# Designing a nanobody against the toxin RelE

Our target was the addiction module toxin RelE from an unclassified Bacteroides.

Target sequence: MIRRIIFHKHHFLEFYQNLDSEVQEKIEYVFYIIRNSEIIPSKFFKSLEGAEGLYEIRIQFSNNIFRIFCFFDEDHIVILLHGLQKKSQKLLKKEIIKAAYLRQEYYREKGIKKS

Starting nanobody, numbered sequentially along the chain: EVQLVESGGGLVQPGGSLRLSCAASGFIFSKYAMSWVRQAPGKGLEWVSYILGVGFLTNYADSVKGRFTISRDNSKNTLYLQMNSLRAEDTASYYCARGVIDSNKKPVWGQGTLVTVSS

Computed backbone of the complex, before any changes:
Amino acid sequence: MIRRIIFHKHHFLEFYQNLDSEVQEKIEYVFYIIRNSEIIPSKFFKSLEGAEGLYEIRIQFSNNIFRIFCFFDEDHIVILLHGLQKKSQKLLKKEIIKAAYLRQEYYREKGIKKS
Amino acid sequence: EVQLVESGGGLVQPGGSLRLSCAASGFIFSKYAMSWVRQAPGKGLEWVSYILGVGFLTNYADSVKGRFTISRDNSKNTLYLQMNSLRAEDTASYYCARGVIDSNKKPVWGQGTLVTVSS
Repeated sequence: MIRRIIFHKHHFLEFYQNLDSEVQEKIEYVFYIIRNSEIIPSKFFKSLEGAEGLYEIRIQFSNNIFRIFCFFDEDHIVILLHGLQKKSQKLLKKEIIKAAYLRQEYYREKGIKKS
Repeated sequence: EVQLVESGGGLVQPGGSLRLSCAASGFIFSKYAMSWVRQAPGKGLEWVSYILGVGFLTNYADSVKGRFTISRDNSKNTLYLQMNSLRAEDTASYYCARGVIDSNKKPVWGQGTLVTVSS
């Protein structure tokens, strides 16, 4: 295991629990690859343009593409939330802004616990 | 009614092993991530491990990594924690929890099972 995956709050896991088990299995397969692969295949993992340090995990299942927004904190990948499948640039920008806000929240809470 | 019932705790010598179980009911077990947390006497809650619904993704606190193994049997609605090479500092009440624990969340959890590691 090269990387840990951790979850910031309930956002992604509330989404995860409502998925069909086949989709859950695909998500966990992609998480397994990300956790254990020296080089993560680009079809599963991409940086977000215009949002420095944010990444999306891409999971294709049937006619759907699931996007999961995350970032690196040292050797951890912090899962923030899922994104919508839609290709609307307006909706994508809203999701990226929310992901950036959640990353800031993560660091604020981590800084409090350090004290 | 969501219920989580832990079992398998007891008194064990340092270096020993125990296997904890958590029987789940009242929800679709396989759809939820599950966690173990512990609370040493007079201390706060410490996250121990989590496992996602399918069971492929697991993670451990550094203090237990390599000694403890989380697993689940979705056909039996049961979560497990295999604890090997136990140390005195592992003495705690162990709780099964639905979800992945972080500092700001109140998970659904059981009543706990006591593990005492002592000579």

Every structure and binding outcome here was predicted by computation, and none was measured in an assay.

## CDR1 and the heart of CDR2

We began in CDR1 with Y32L, where the binder's tyrosine rested against the target's Q17. The mutant's predicted interaction was about as strong as that of the starting design, which remained the current lead. Leucine also reached Q17, so the contact apparently needed no aromatic ring.

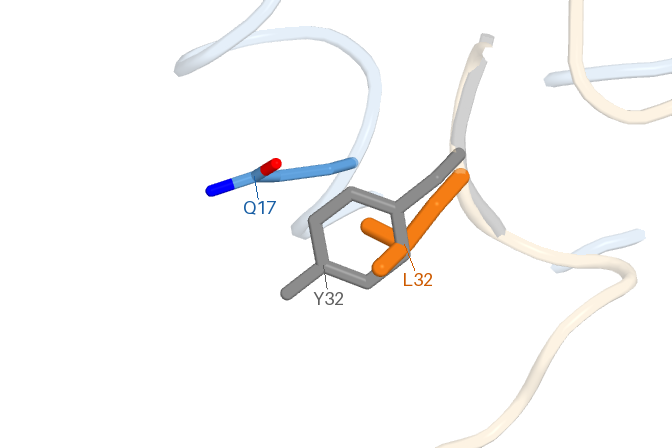
Y32L beside the target's Q17, with the old side chain gray, the new one orange and target residues blue. Each close-up shows one of several predicted models, with close polar atoms joined by dashes; the text counts only contacts that most of the models share.

Next came G53A in CDR2, where the glycine backbone hydrogen-bonded to the target's Y16 and E28. Put simply, the replacement was predicted to make the binder stick more tightly, and we kept it. Alanine preserved those bonds and laid its methyl group against Y16, probably filling a small gap. The binder's T58 lost a backbone bond to the target's R35.

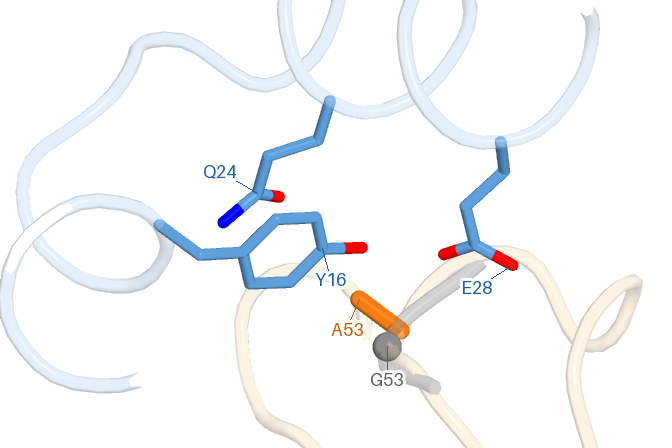
G53A with the target's Y16, Q24 and E28.

A53L/K105R changed that alanine together with a CDR3 lysine that only grazed the target's E14. Our calculations indicated that the pair strongly disfavored complex formation. No reliable binding arrangement emerged, and this mutant alone could not tell us which replacement was responsible.

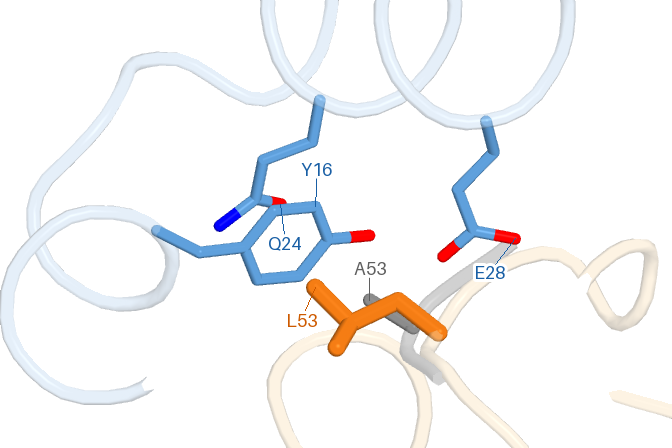
A53L with the target's Y16, Q24 and E28.

A53I put a branched side chain where alanine met the target's Y16 and E28. The modelled interaction lost a great deal of strength against the current lead. Again the complex could not be placed with confidence, perhaps because isoleucine crowded the backbone hydrogen bonds.

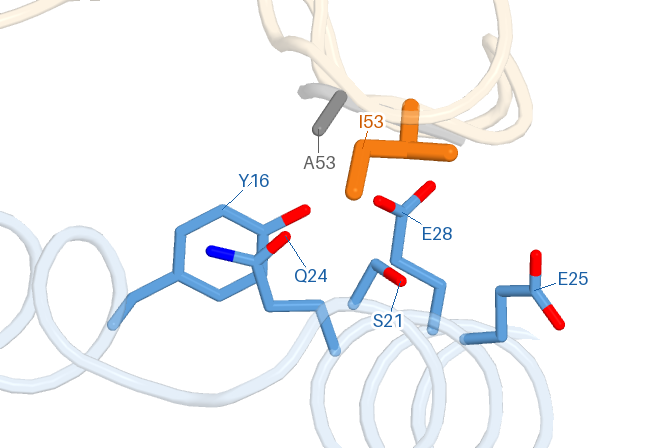
A53I with the target's Y16, S21, Q24, E25 and E28.

Then we tried A53L by itself, at the same contact with the target's Y16 and E28. This binder was expected to stick far less tightly. It too lacked a convincing docked structure, so leucine was enough to cause the loss without K105R. The space seemed to fit a methyl group and little more.

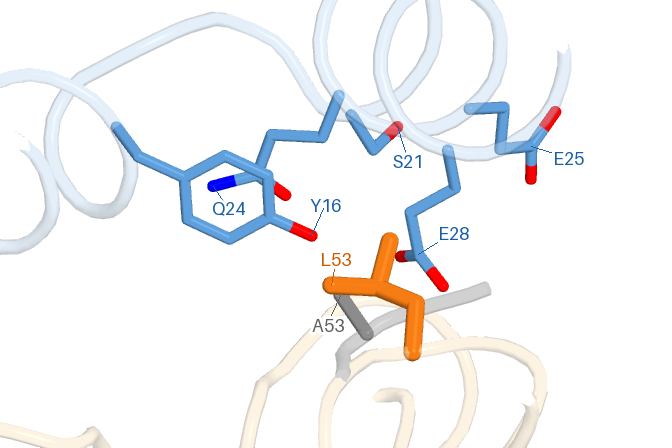
A53L with the target's Y16, S21, Q24, E25 and E28.

## Around the target's F7 and Q24

Y50L replaced the tyrosine at the start of CDR2, which leaned on F7 in a strand of the target. The calculations indicated that it strongly favored complex formation, and it became the current lead. Leucine touched the same F7, so the contacts did not explain the gain. A smaller, purely nonpolar side chain may simply have fitted better.

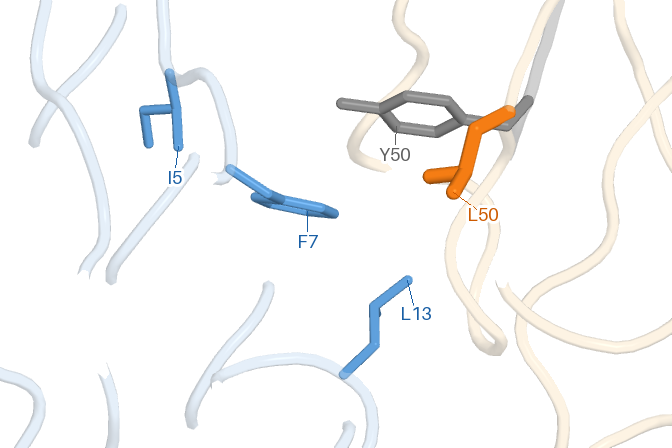
Y50L with the target's I5, F7 and L13.

V54K changed a CDR2 valine that lay against the target's E25 and E28 and bonded to E28 through its backbone. The predicted interaction kept roughly the same strength, so valine stayed. Lysine retained those contacts and added hydrogen bonds to the target's S21 and Q24. The binder's K31 gained a bond to the backbone of target L19, while its A53 lost the bond to target Y16. These changes may have cancelled out.

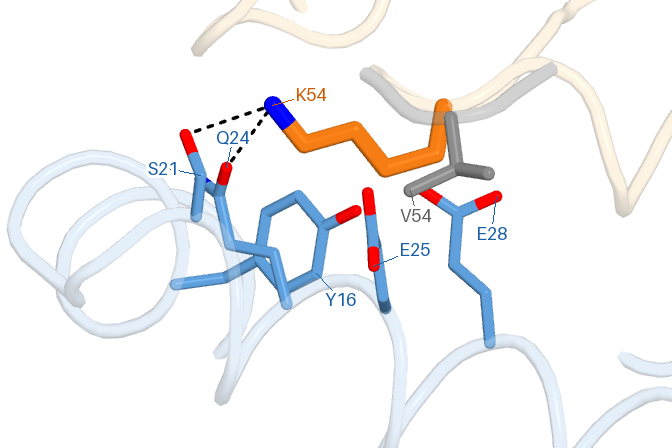
V54K with the target's Y16, S21, Q24, E25 and E28.

K31D/S103L involved two loops. In CDR1, the lysine's backbone bonded to the target's Q17 and Q24, and in CDR3, the serine bonded to the target's E14. The mutant was predicted to hold on much less tightly. Aspartate kept only the Q24 bond, and leucine made no lasting contact. A negative charge may have been unwelcome near the target's acidic helix, but we could not separate the two effects.

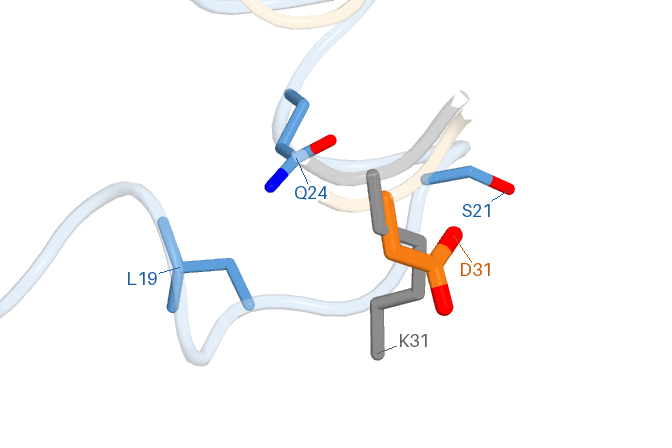
K31D with the target's L19, S21 and Q24.

Back in CDR2, V54F/F56L altered the valine on the target's E25 and E28, and a phenylalanine that touched E28 and made backbone bonds to E28 and R35. Our calculations indicated that the pair favored complex formation, and both were carried forward. F54 spread across the target's S21, Q24, E25 and E28, while L56 held E28 but lost the R35 bond. Broader coverage of the helix was a plausible reason, although neither replacement was tested alone.

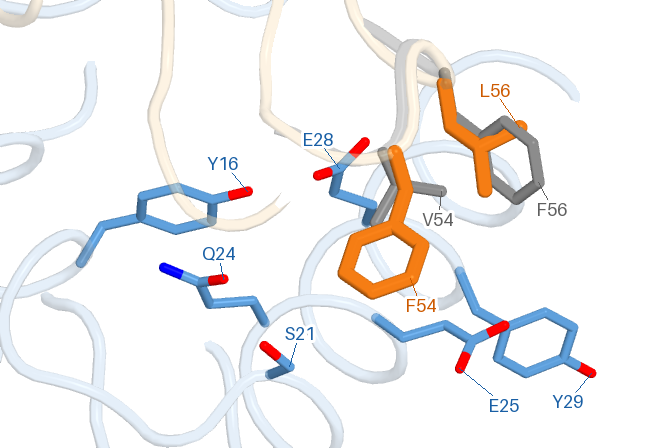
V54F/F56L with the target's Y16, S21, Q24, E25, E28 and Y29.

## The three loops along the target's helices

K31H/V100L returned to the lysine, now bonded to the target's Q17, Q24 and the backbone of L19, and also changed a CDR3 valine touching the target's H10 and L13. The computed interaction was about as strong as before, and we kept neither. Histidine traded the L19 bond for contact with target S21. Leucine touched only L13, which the binder's A33 now reached too. It looked like an even exchange.

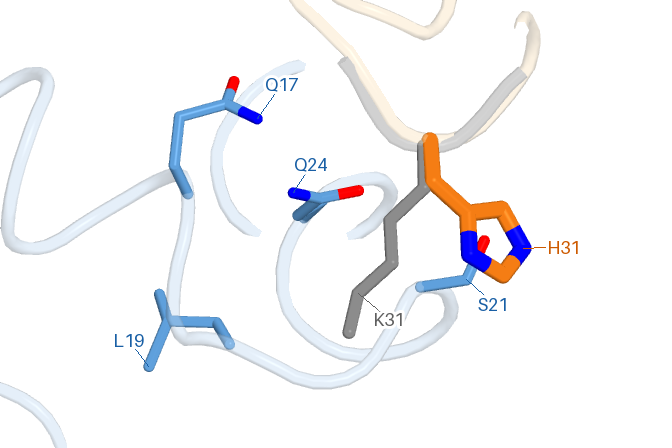
K31H with the target's Q17, L19, S21 and Q24.

L52Y/F54Y placed two tyrosines in CDR2. The leucine had nestled among the target's F7, Y16, E28 and F31, and the phenylalanine had covered the helix from S21 to E28. The prediction was for a binder that stuck far less tightly. No trustworthy complex was found. Tyrosine might have overfilled the leucine's pocket, though the added hydroxyl at position 54 could also have mattered.

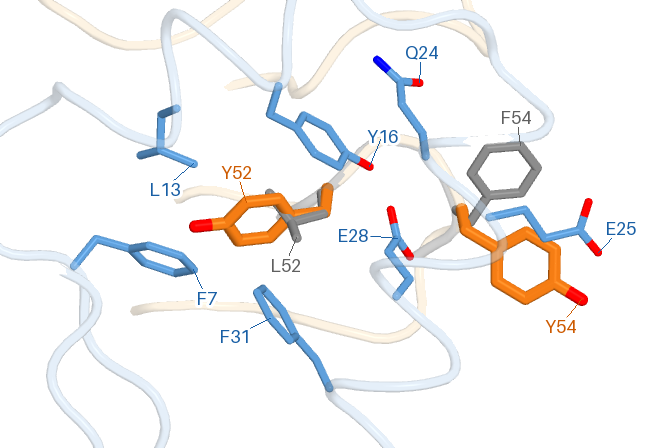
L52Y/F54Y with the target's F7, L13, Y16, Q24, E25, E28 and F31.

K31H/S103N changed the lysine bonded to the target's Q17, L19 and Q24, along with the serine bonded to its E14. Our calculations indicated that the pair was roughly neutral toward complex formation, so the current lead stood. Histidine again swapped the L19 bond for S21 contact, and asparagine found no stable partner. The E14 bond therefore seemed dispensable.

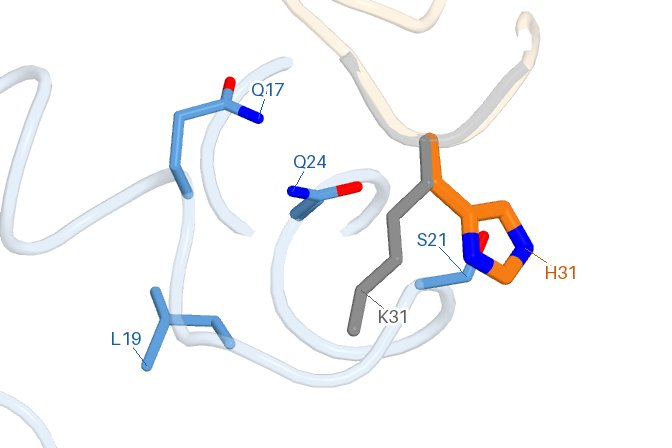
K31H with the target's Q17, L19, S21 and Q24.

## CDR2 between strand and helix

L50Y restored the original tyrosine where leucine touched the target's F7. The predicted interaction lost strength against the current lead. Tyrosine still met F7, so the contacts again offered no explanation, but leucine had now been preferred in two different backgrounds.

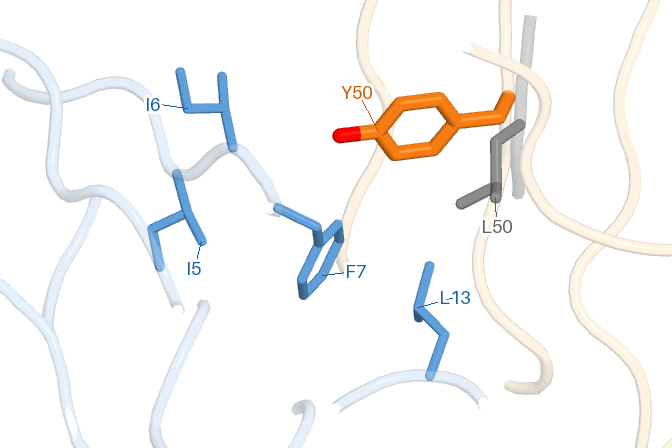
L50Y with the target's I5, I6, F7 and L13.

F54R exchanged the ring lying over the target's S21, Q24, E25 and E28 for a positive charge. In the model, this made the binder stick less tightly. Arginine gained a hydrogen bond to Q24 but lost touch with S21. Despite the nearby glutamates, neither lysine nor arginine had helped here, suggesting that a flat ring suited this surface better than a flexible, charged chain.

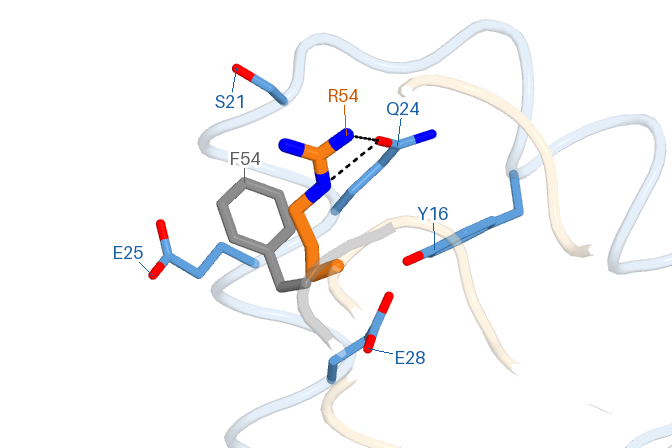
F54R with the target's Y16, S21, Q24, E25 and E28.

L52I/S103N changed the leucine among the target's F7, Y16, E28 and F31, plus the serine bonded to its E14. The calculations indicated that this disfavored complex formation. Isoleucine no longer reached Y16, and asparagine lost E14. The binder's K31 and A33 lost backbone bonds to target Q17, as did its A53 to target Y16, despite new contacts with the target's H10 and L13. Since S103N had been tolerated alongside K31H, isoleucine's different branching was the likelier cause.

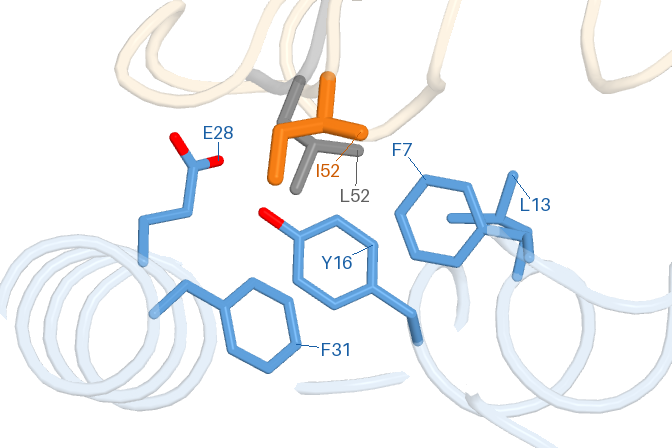
L52I with the target's F7, L13, Y16, E28 and F31.

## From CDR1 to the far side of CDR2

We also tried K31H alone, replacing the lysine bonded to the target's Q17, L19 and Q24. The modelled interaction kept about the same strength, and lysine stayed. Histidine held the Q24 bond and touched target S21 but gave up the other bonds, which suggested they were not essential.

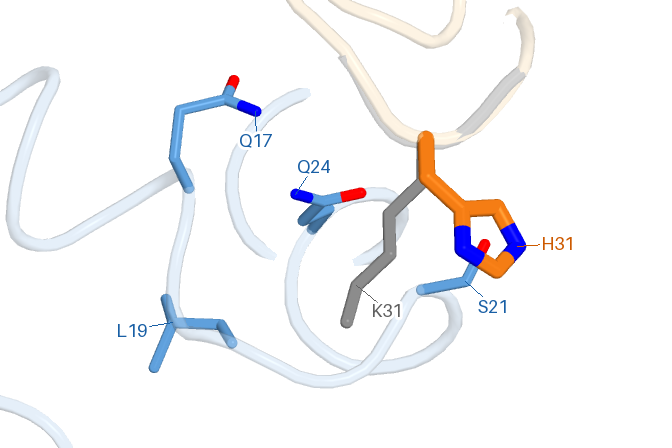
K31H with the target's Q17, L19, S21 and Q24.

G55F/L57F changed a CDR2 glycine whose backbone bonded to the target's E28, and a leucine lying across its I5, F7, F31 and R35. Put simply, the mutant was predicted to stick much less tightly. F55 touched the target's E28, Y29 and Y32, but F57 lost F31 and the whole binder shifted. CDR1 lost backbone bonds to the target's Q17 and Q24, while the binder's V100 gained one to Q17. The added bulk at either position, or both, probably displaced the loop.

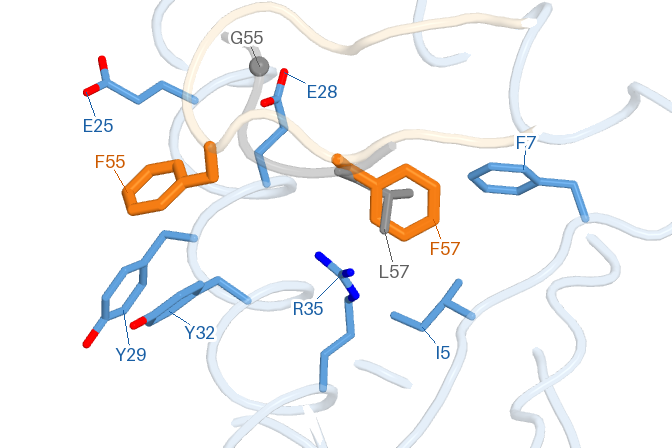
G55F/L57F with the target's I5, F7, E25, E28, Y29, Y32 and R35.

## What this target wanted

The best design carried Y50L/G53A/V54F/F56L. Its interface was modelled with confidence, and it was predicted to bind far better than the starting nanobody.

Final sequence: EVQLVESGGGLVQPGGSLRLSCAASGFIFSKYAMSWVRQAPGKGLEWVSLILAFGLLTNYADSVKGRFTISRDNSKNTLYLQMNSLRAEDTASYYCARGVIDSNKKPVWGQGTLVTVSS

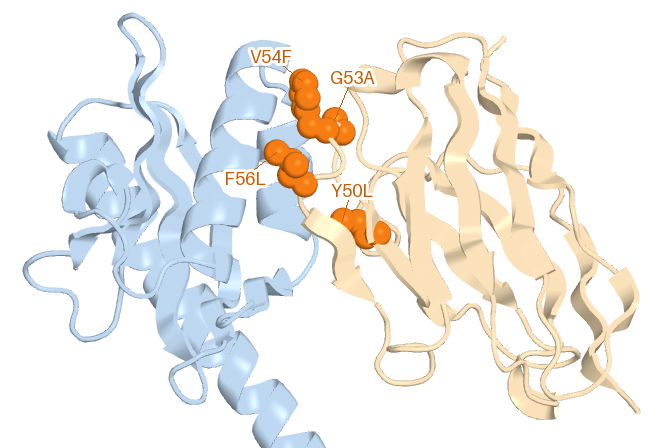
The whole final complex, with the target pale blue, the binder pale orange and side chains that differ from the start as orange spheres.

CDR2 carried most of the interface. The predictions favored leucines at binder positions 50, 52 and 57, against the hydrophobic patch around the target's F7. They favored alanine at 53 against target Y16, and phenylalanine at 54 over the target's helix, accompanied by leucine at 56. The backbone from A53 through L56, including G55, hydrogen-bonded to the target's E28. CDR1 and CDR3 appeared more forgiving, tolerating leucine at 32 and histidine at 31, the latter also with V100L or S103N.

The predictions argued against leucine or isoleucine at 53, tyrosine at 50 and arginine at 54. They also disfavored the pairs L52Y/F54Y, L52I/S103N, G55F/L57F and K31D/S103L. Above all, they favored nonpolar side chains sized to their spaces, leaving the CDR2 backbone close to the target's E28.